# Shaping a minibinder against Boletus edulis lectin

The surface that this minibinder covers on Boletus edulis lectin is built around the exposed edge of a β-strand, with aromatic residues at one end, a small nonpolar patch at the other and a short helix alongside. All structures and outcomes here are computed by a model, not measured.

Target sequence: TYSITLRVFQRNPGRGFFSIVEKTVFHYANGGTWSEAKGTHTLTMGGSGTSGVLRFMSDKGELITVAVGVHNYKRWCDVVTGLKPEETALVINPQYYNNGPRAYTREKQLAEYNVTSVVGTRFEVKYTVVEGNNLEANVIFS

Starting binder, 66 residues: EARRITRREAVRIVADLALLEPEYGIRLTVNQSQEDPDDADRPVDTILSIFYGGKEPVARFVFTSR

A model of the two together, with the target as the first chain:
């Protein structure tokens, strides 16, 4: 069993305040769930090879996804920006698997990732507990 | 009590709901599974749950991922 606990920080709301509009879990039959407590979001996974995606939308309409998971017993993460409304977490989560267009990103097993969208919003995911079965990461919008 | 829909309908539902303001408290949870990446013929059901301000879903849908 693995867990990834995410804390979300929104440091510069001038570009809009982000809310979660979709949560997904993708797994190989070993199960997974998202839970929420006191401003944190925890992905609980039955085993390695599981991941989840949170889709965020700002009050100005900007859409992005944050992906986190465990691949070959190591954490990974990604951020995708500039999403159209039909580019949902439901569509994106499986793209990390089965030689999909995002599989290489999962395979990198990154402990952090950041990107600035074309409209200037900076997104960062950074694990603060990078090893073991109870992982933790910060998600920062700037 | 999940209502069966197509995958195409599920994508449309989740895309359309993102257009609602976050003040409505709408949250979407999609649980997708893949039993065997080399077995293309195995059907896998995905559950889409919609929450509105509470701990219980207000709607649930199920669709086959393949």
């Amino acid at each position: 069993t693995y867990s990834i606990t995410l804390r979300v920080f929104q440091r510069n709301p001038g570009r809009g305040f982000f809310s979660i509009v979709e949560k997904t879990v993708f797994h190989y039959a070993n199960g997974g769930t998202w839970s929420e407590a006191k401003g944190t979001h925890t992905l609980t996974m039955g085993g390695s090879g599981t991941s989840g995606v949170l889709r965020f939308m700002s009050d100005k309409g900007e859409l992005i996804t944050v992906a986190v998971g465990v691949h070959n017993y190591k954490r990974w993460c990604d951020v995708v920006t500039g999403l159209k409304p039909e580019e949902t977490a439901l569509v994106i989560n499986p793209q990390y698997y089965n030689n999909g267009p995002r599989a290489y990103t999962r395979e990198k097993q990154l402990a952090e990732y950041n990107v600035t969208s074309v409209v200037g919003t900076r997104f960062e995911v950074k694990y603060t507990v990078v090893e073991g079965n109870n992982l933790e990461a910060n998600v920062i919008f700037s | 009590e999940a209502r069966r829909i197509t995958r195409r309908e599920a994508v449309r539902i989740v895309a359309d709901l993102a257009l609602l303001e976050p003040e409505y408290g709408i949250r979407l949870t999609v649980n997708q599974s893949q039993e065997d990446p080399d077995d293309a013929d195995r059907p896998v059901d995905t559950i889409l749950s919609i929450f509105y301000g509470g701990k219980e879903p207000v709607a649930r849908f199920v669709f086959t991922s393949r």

The binder's first strand pairs with that edge: L28, V30, Q32 and Q34 form backbone hydrogen bonds with target K23, V25 and H27. Its helix lays V11, V14, A18 and P22 across target V91, T88, E22, V21 and S19. Each variant is built on and compared with the template, the best design so far.

## 1. A18S + T29E + N31D

Binder A18 rests on target V21, T29 grazes target K23, and N31 hydrogen-bonds to target H27. What do a hydroxyl and two acids do here?

The ranking hardly moves, and the template stays. S18 adds a hydrogen bond to target R55 and D31 keeps the bond to H27, while binder V14 loses its backbone bond to R55. Gains and losses may cancel.

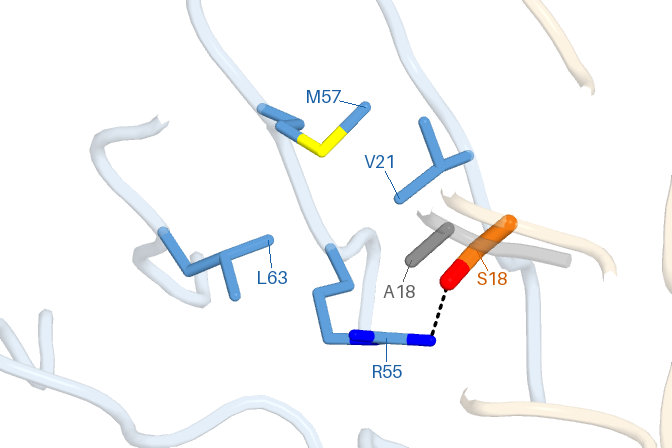
A18S beside target V21, R55 and M57, with the old side chain gray, the new one orange and target residues blue. Each close-up shows one of several predicted models, with close polar atoms joined by dashes; the text goes by what most predictions agree on, which may be fewer bonds.

## 2. T29F + V30I + Q32H

Along the binder strand, T29 skims target K23, V30 lies against target T24, and Q32 meets target F26, L90 and P94. Does extra bulk matter?

This variant ranks about level and is set aside. F29 reaches target K23, T33 and W34, and I30 adds target E22 and L90, but H32 lacks glutamine's hydrogen bond to the L90 backbone. Lost polar contacts may offset the added packing.

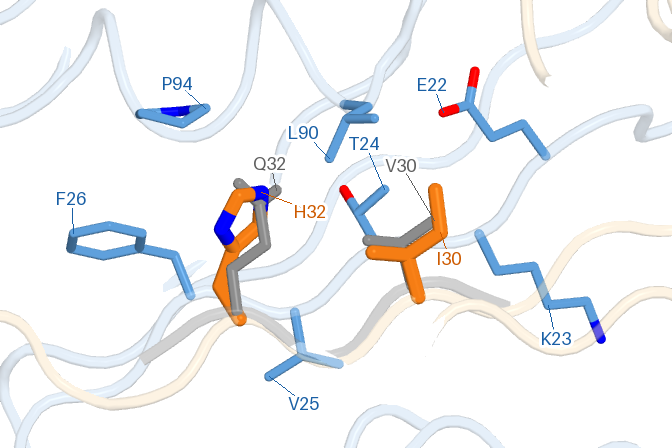
Q32H and V30I with target E22, T24, F26, L90 and P94.

## 3. A18S + L28I + S33T

Binder A18, L28 and S33 touch target V21, E22 and H27, respectively. What comes of three conservative replacements?

The modelled interface improves, and this variant becomes the template. S18 again bonds to target R55, I28 keeps the backbone pairing, and T33 hydrogen-bonds to both the side chain and backbone of target H27. Threonine favors strands and may hold its hydroxyl in place, though no replacement is tested alone.

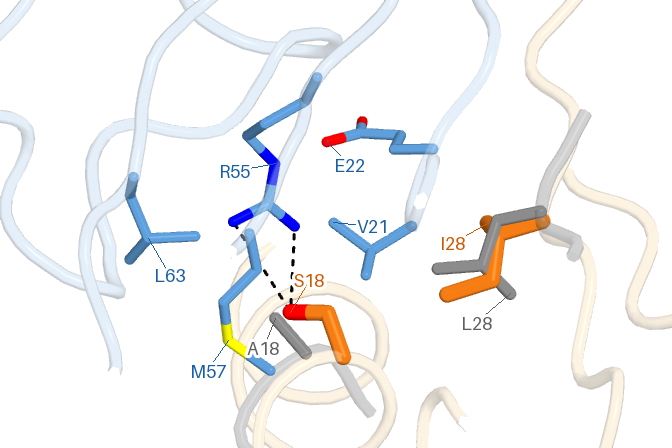
L28I and A18S with target V21, E22 and R55.

## 4. Q34T + P37E

Binder Q34 lies against target F26 and Y28, and P37, in the following loop, also touches Y28. How do these rings respond to threonine and glutamate?

The variant probably ranks lower, so the template holds. Both new residues keep the ring contacts, but binder N31 and T33 lose hydrogen bonds to the target H27 side chain, which could explain a decline.

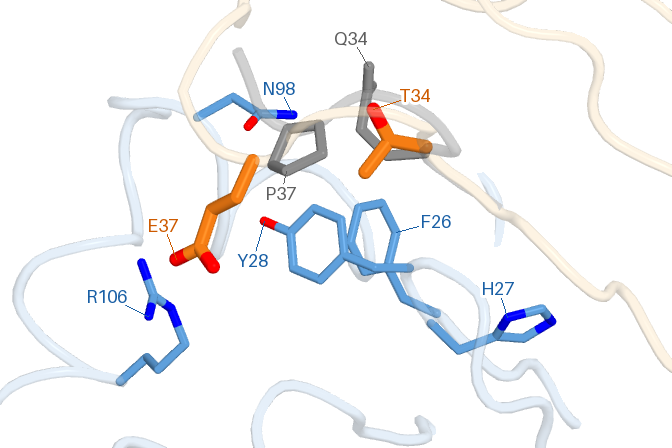
Q34T and P37E with target F26, H27 and Y28.

## 5. V14Y + Q32H

What if rings replace binder V14, which sits on target E22 and T88, and Q32, which bonds to the backbone of target L90?

The pair is predicted to impair binding and is dropped. The model cannot place the binder reliably, so new contacts are unknown. Since Q32H appears in variant 2 without net harm, crowding by tyrosine is a plausible but unproven cause.

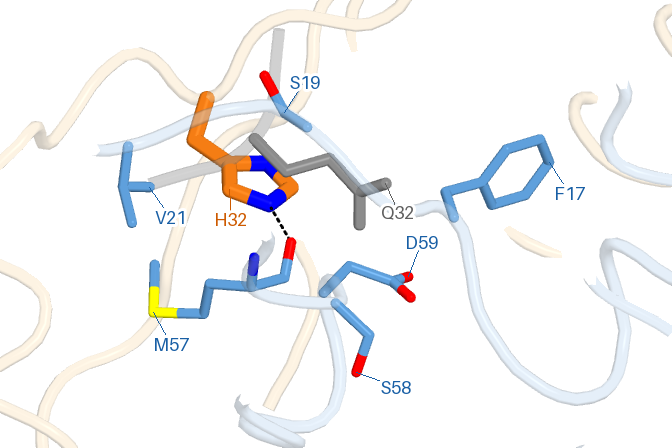
Q32H, with the template overlaid on the variant's pose, near target F17, V21 and M57.

## 6. I28Y + A40N

Binder I28 pairs with the backbone of target K23, while loop residue A40 just brushes target N98. Is there room for larger side chains?

This variant ranks lower and is not kept. Its pose is too uncertain to explain why, although tyrosine may be too large for a site that accepts leucine and isoleucine.

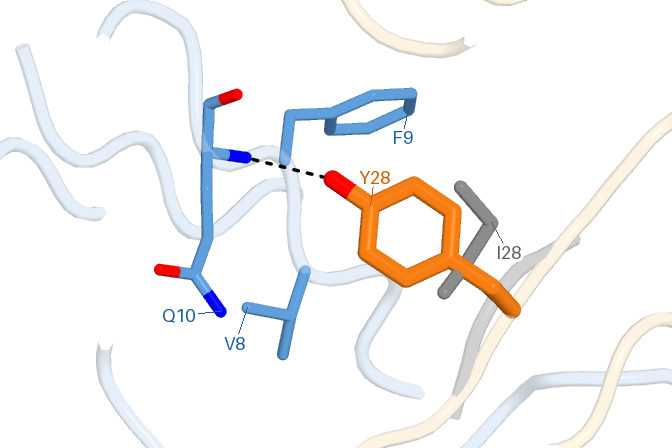
I28Y, with the template overlaid on the variant's pose, near target V8, F9 and Q10.

## 7. E1G + T33S + Q34T

Binder E1 has no lasting target contact, T33 bonds to target H27, and Q34 touches target F26 and Y28. What happens when all three shrink?

The modelled interface probably deteriorates, leaving the template in place. S33 still touches H27 but loses its hydrogen bonds there, while T34 keeps the ring contacts. This fits a role for threonine at 33, although Q34T, shared with variant 4, may also contribute.

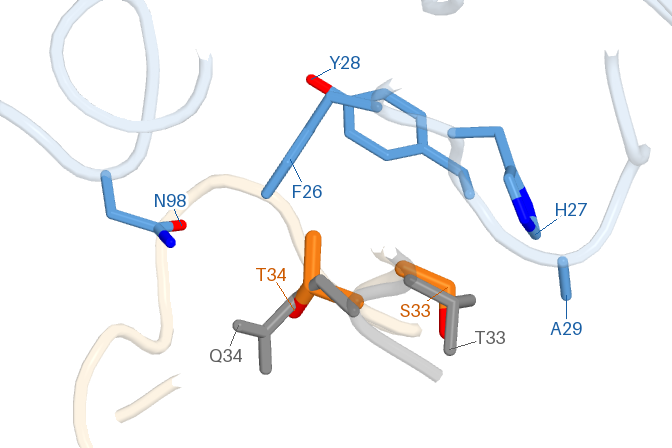
Q34T and T33S with target F26, H27 and Y28.

## 8. A10W + Q34I

Binder A10 scarcely reaches target L90, and Q34 lies on target F26 and Y28. How do more hydrophobic side chains fare beside these neighbors?

A far weaker binder is expected, and neither replacement is kept. No dependable pose emerges. Tryptophan may crowd the helix, or branched isoleucine may fit the rings less well than flexible glutamine.

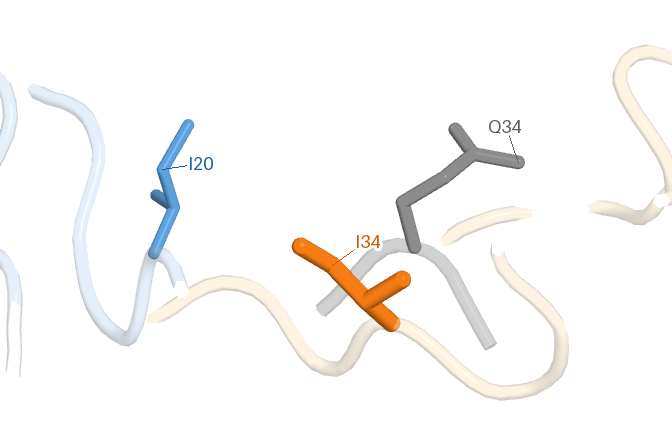
Q34I, with the template overlaid on the variant's pose, near target I20.

## 9. S18I + L19E + T33V

Binder S18 and T33 hydrogen-bond to target R55 and H27, respectively, and L19 grazes target M57. What follows from removing two hydroxyls and adding a charge?

The combination is predicted to destabilize the complex greatly and is discarded. The pose is uncertain, but neither isoleucine nor valine can form side-chain hydrogen bonds, and glutamate may sit poorly beside methionine.

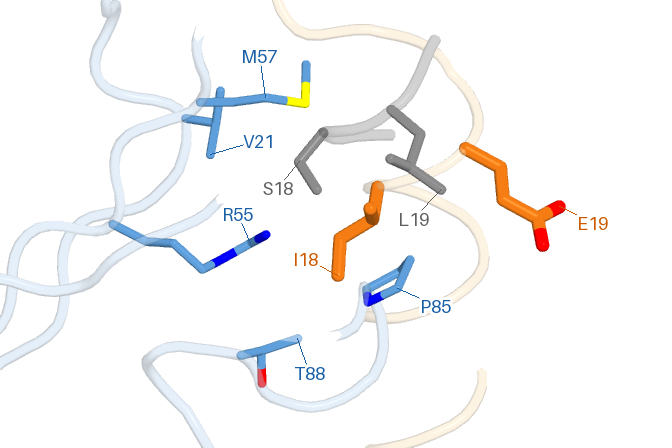
S18I and L19E with target V21, R55, M57 and P85.

## 10. S18V + Q34L

What about valine for binder S18, which touches target V21 and R55, and leucine for Q34, against target F26 and Y28?

The variant ranks far below the template, which stays. Its contacts cannot be read with confidence. Like the previous two variants, it makes position 18 or 34 nonpolar, suggesting that polarity matters at one or both.

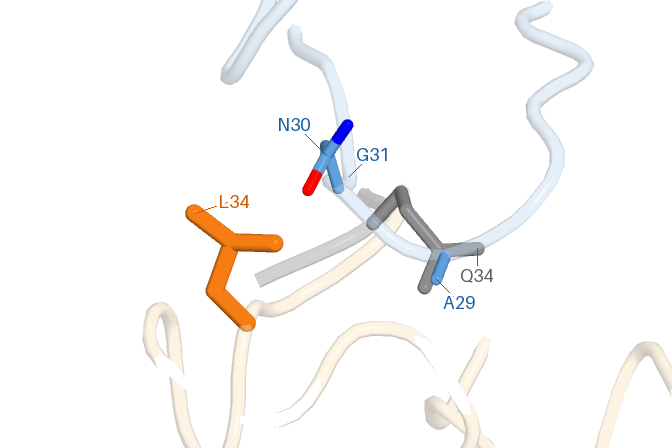
Q34L, with the template overlaid on the variant's pose, near target A29, N30 and G31.

## 11. V11M + V30L + N31W

Binder V11 touches target V91, V30 nestles against target T24 and L90, and N31 bonds to target H27. What does enlarging all three do?

The modelled interface deteriorates sharply, and nothing carries forward. Without a trustworthy pose, the cause stays open. Leucine favors strands less than valine does, and tryptophan may disrupt the bond to H27.

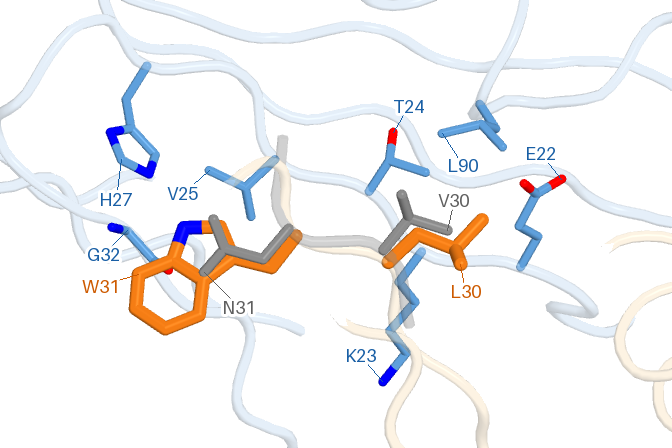
V30L and N31W with target T24, H27 and L90.

## 12. L19P + T29E

Binder L19, in the helix, makes only glancing contact with target M57, as strand residue T29 does with target K23. How much can proline and glutamate change?

They are predicted to improve binding greatly, and both enter the template. P19 settles against M57, and binder V11, A15 and V44 gain contacts with target E86, P85 and F26, respectively. E29 still hardly touches K23, despite their opposite charges. Proline usually disturbs helices, but here it may reshape this one to fit more closely. T29E brings no net gain in variant 1, which points toward the proline without isolating it.

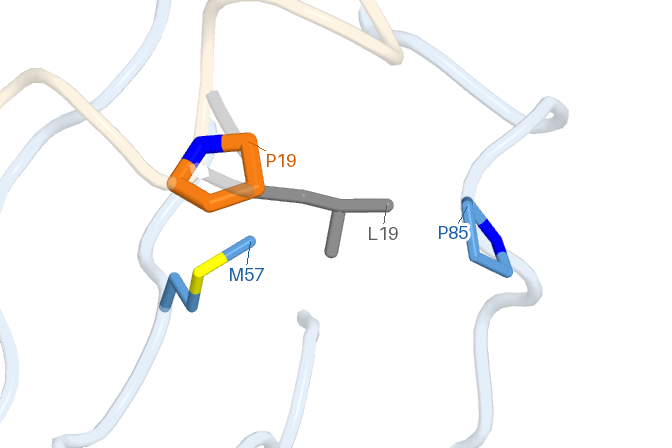
L19P with target M57 and P85.

## 13. E29Y + V30N

Binder E29 skims target K23, while V30 pairs with target K23 and V25 and touches T24 and L90. How does the strand take a ring and an amide?

This variant ranks far lower and is dropped. Y29 engages target K23 and W34, but N30 loses the V25 pairing and the L90 contact, and the binder shifts. A polar amide probably suits this site less well than valine or isoleucine.

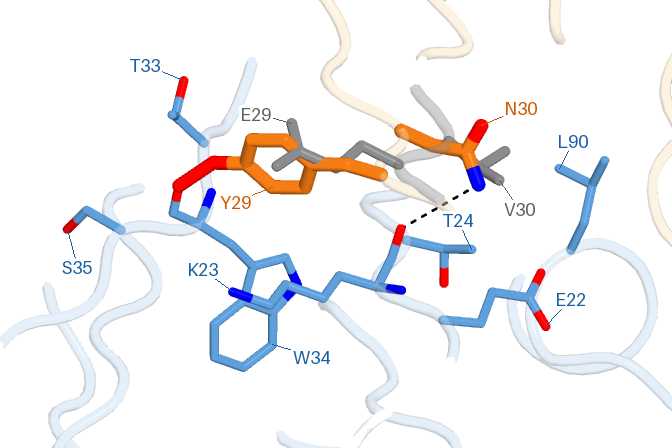
V30N and E29Y with target K23, T24, W34 and L90.

## 14. A15H + P37L

Binder A15 rests on target P85, and P37 on target Y28. What happens if both grow?

The pair is predicted to impair binding severely, so the template remains. The binder shifts, with H15 meeting target E86 and L37 meeting target N30 instead. Histidine may displace the helix, or the loop may need proline's rigidity.

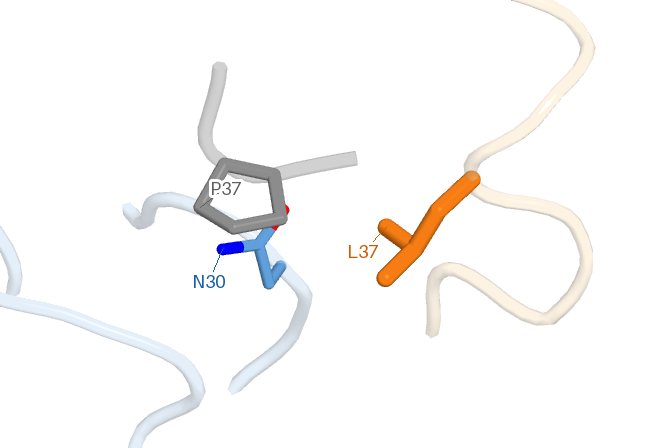
P37L, with the template overlaid on the variant's pose, near target N30.

## 15. A15R + N31R + F63A

Binder A15 touches target P85, N31 bonds to target H27, and F63, on the third strand, covers target L90. What do two arginines and an alanine bring?

A weaker binder is expected, and the template is unchanged. R15 spans target P85 and E86, R31 trades H27 for the backbone of target G32, and A63 loses touch with the target. The new contacts may not repay the lost H27 bond and aromatic packing.

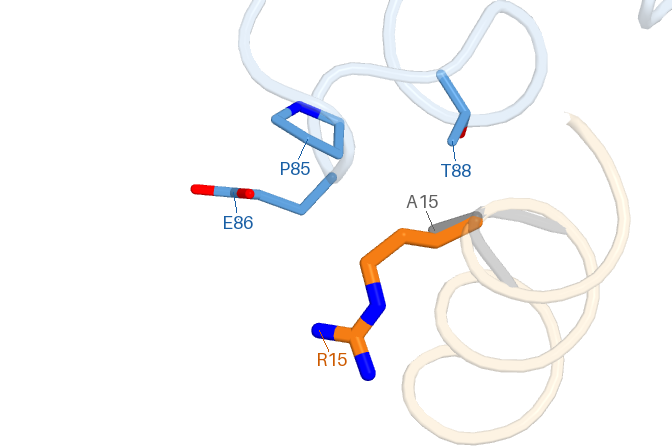
A15R with target P85, E86 and T88.

## 16. E21V + V44I

Binder E21 lies against target V21, and V44, on the second strand, against target F26. Does more hydrophobic character make a difference here?

The replacements are predicted to stabilize the complex, and both are kept. Each retains its partner, while binder V11 moves from target V91 to L90 and binder Q32 regains packing against L90. Valine probably matches a nonpolar neighbor better than glutamate does, and isoleucine may fill more space beside F26, but their shares cannot be separated.

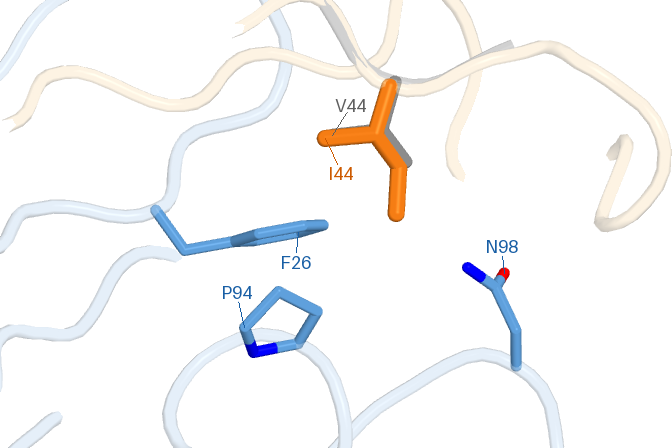
V44I with target F26, P94 and N98.

## What this target wants from a binder

The best design is variant 16, which carries A18S + L19P + E21V + L28I + T29E + S33T + V44I and ranks far higher than the start.

Final sequence: EARRITRREAVRIVADLSPLVPEYGIRIEVNQTQEDPDDADRPIDTILSIFYGGKEPVARFVFTSR

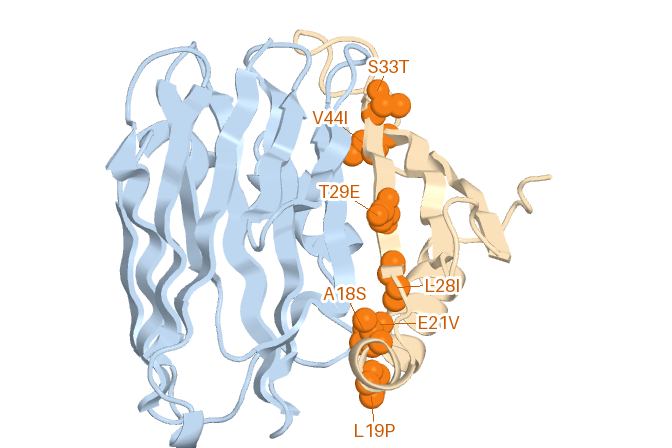
The final complex, with the target pale blue, the binder pale orange and side chains that differ from the start as orange spheres.

The predictions favor a binder strand paired with target K23, V25 and H27. Along it, they favor a branched nonpolar residue at 30, compact hydrogen-bonding partners for H27 at 31 and 33 (threonine at the latter), and glutamines at 32 and 34 against the target's aromatic rings. On the binder helix, they favor small residues at 14 and 15, serine at 18 for target R55, and proline at 19 and valine at 21 for target M57 and V21. Nonpolar binder residues at 37 and 44 cover target Y28 and F26.

The predictions disfavor variants with nonpolar replacements at binder positions 18, 33 or 34, a polar residue at 30, or large rings at 10, 14, 28 or 31. Because every variant combines replacements, these preferences for individual positions remain inferences.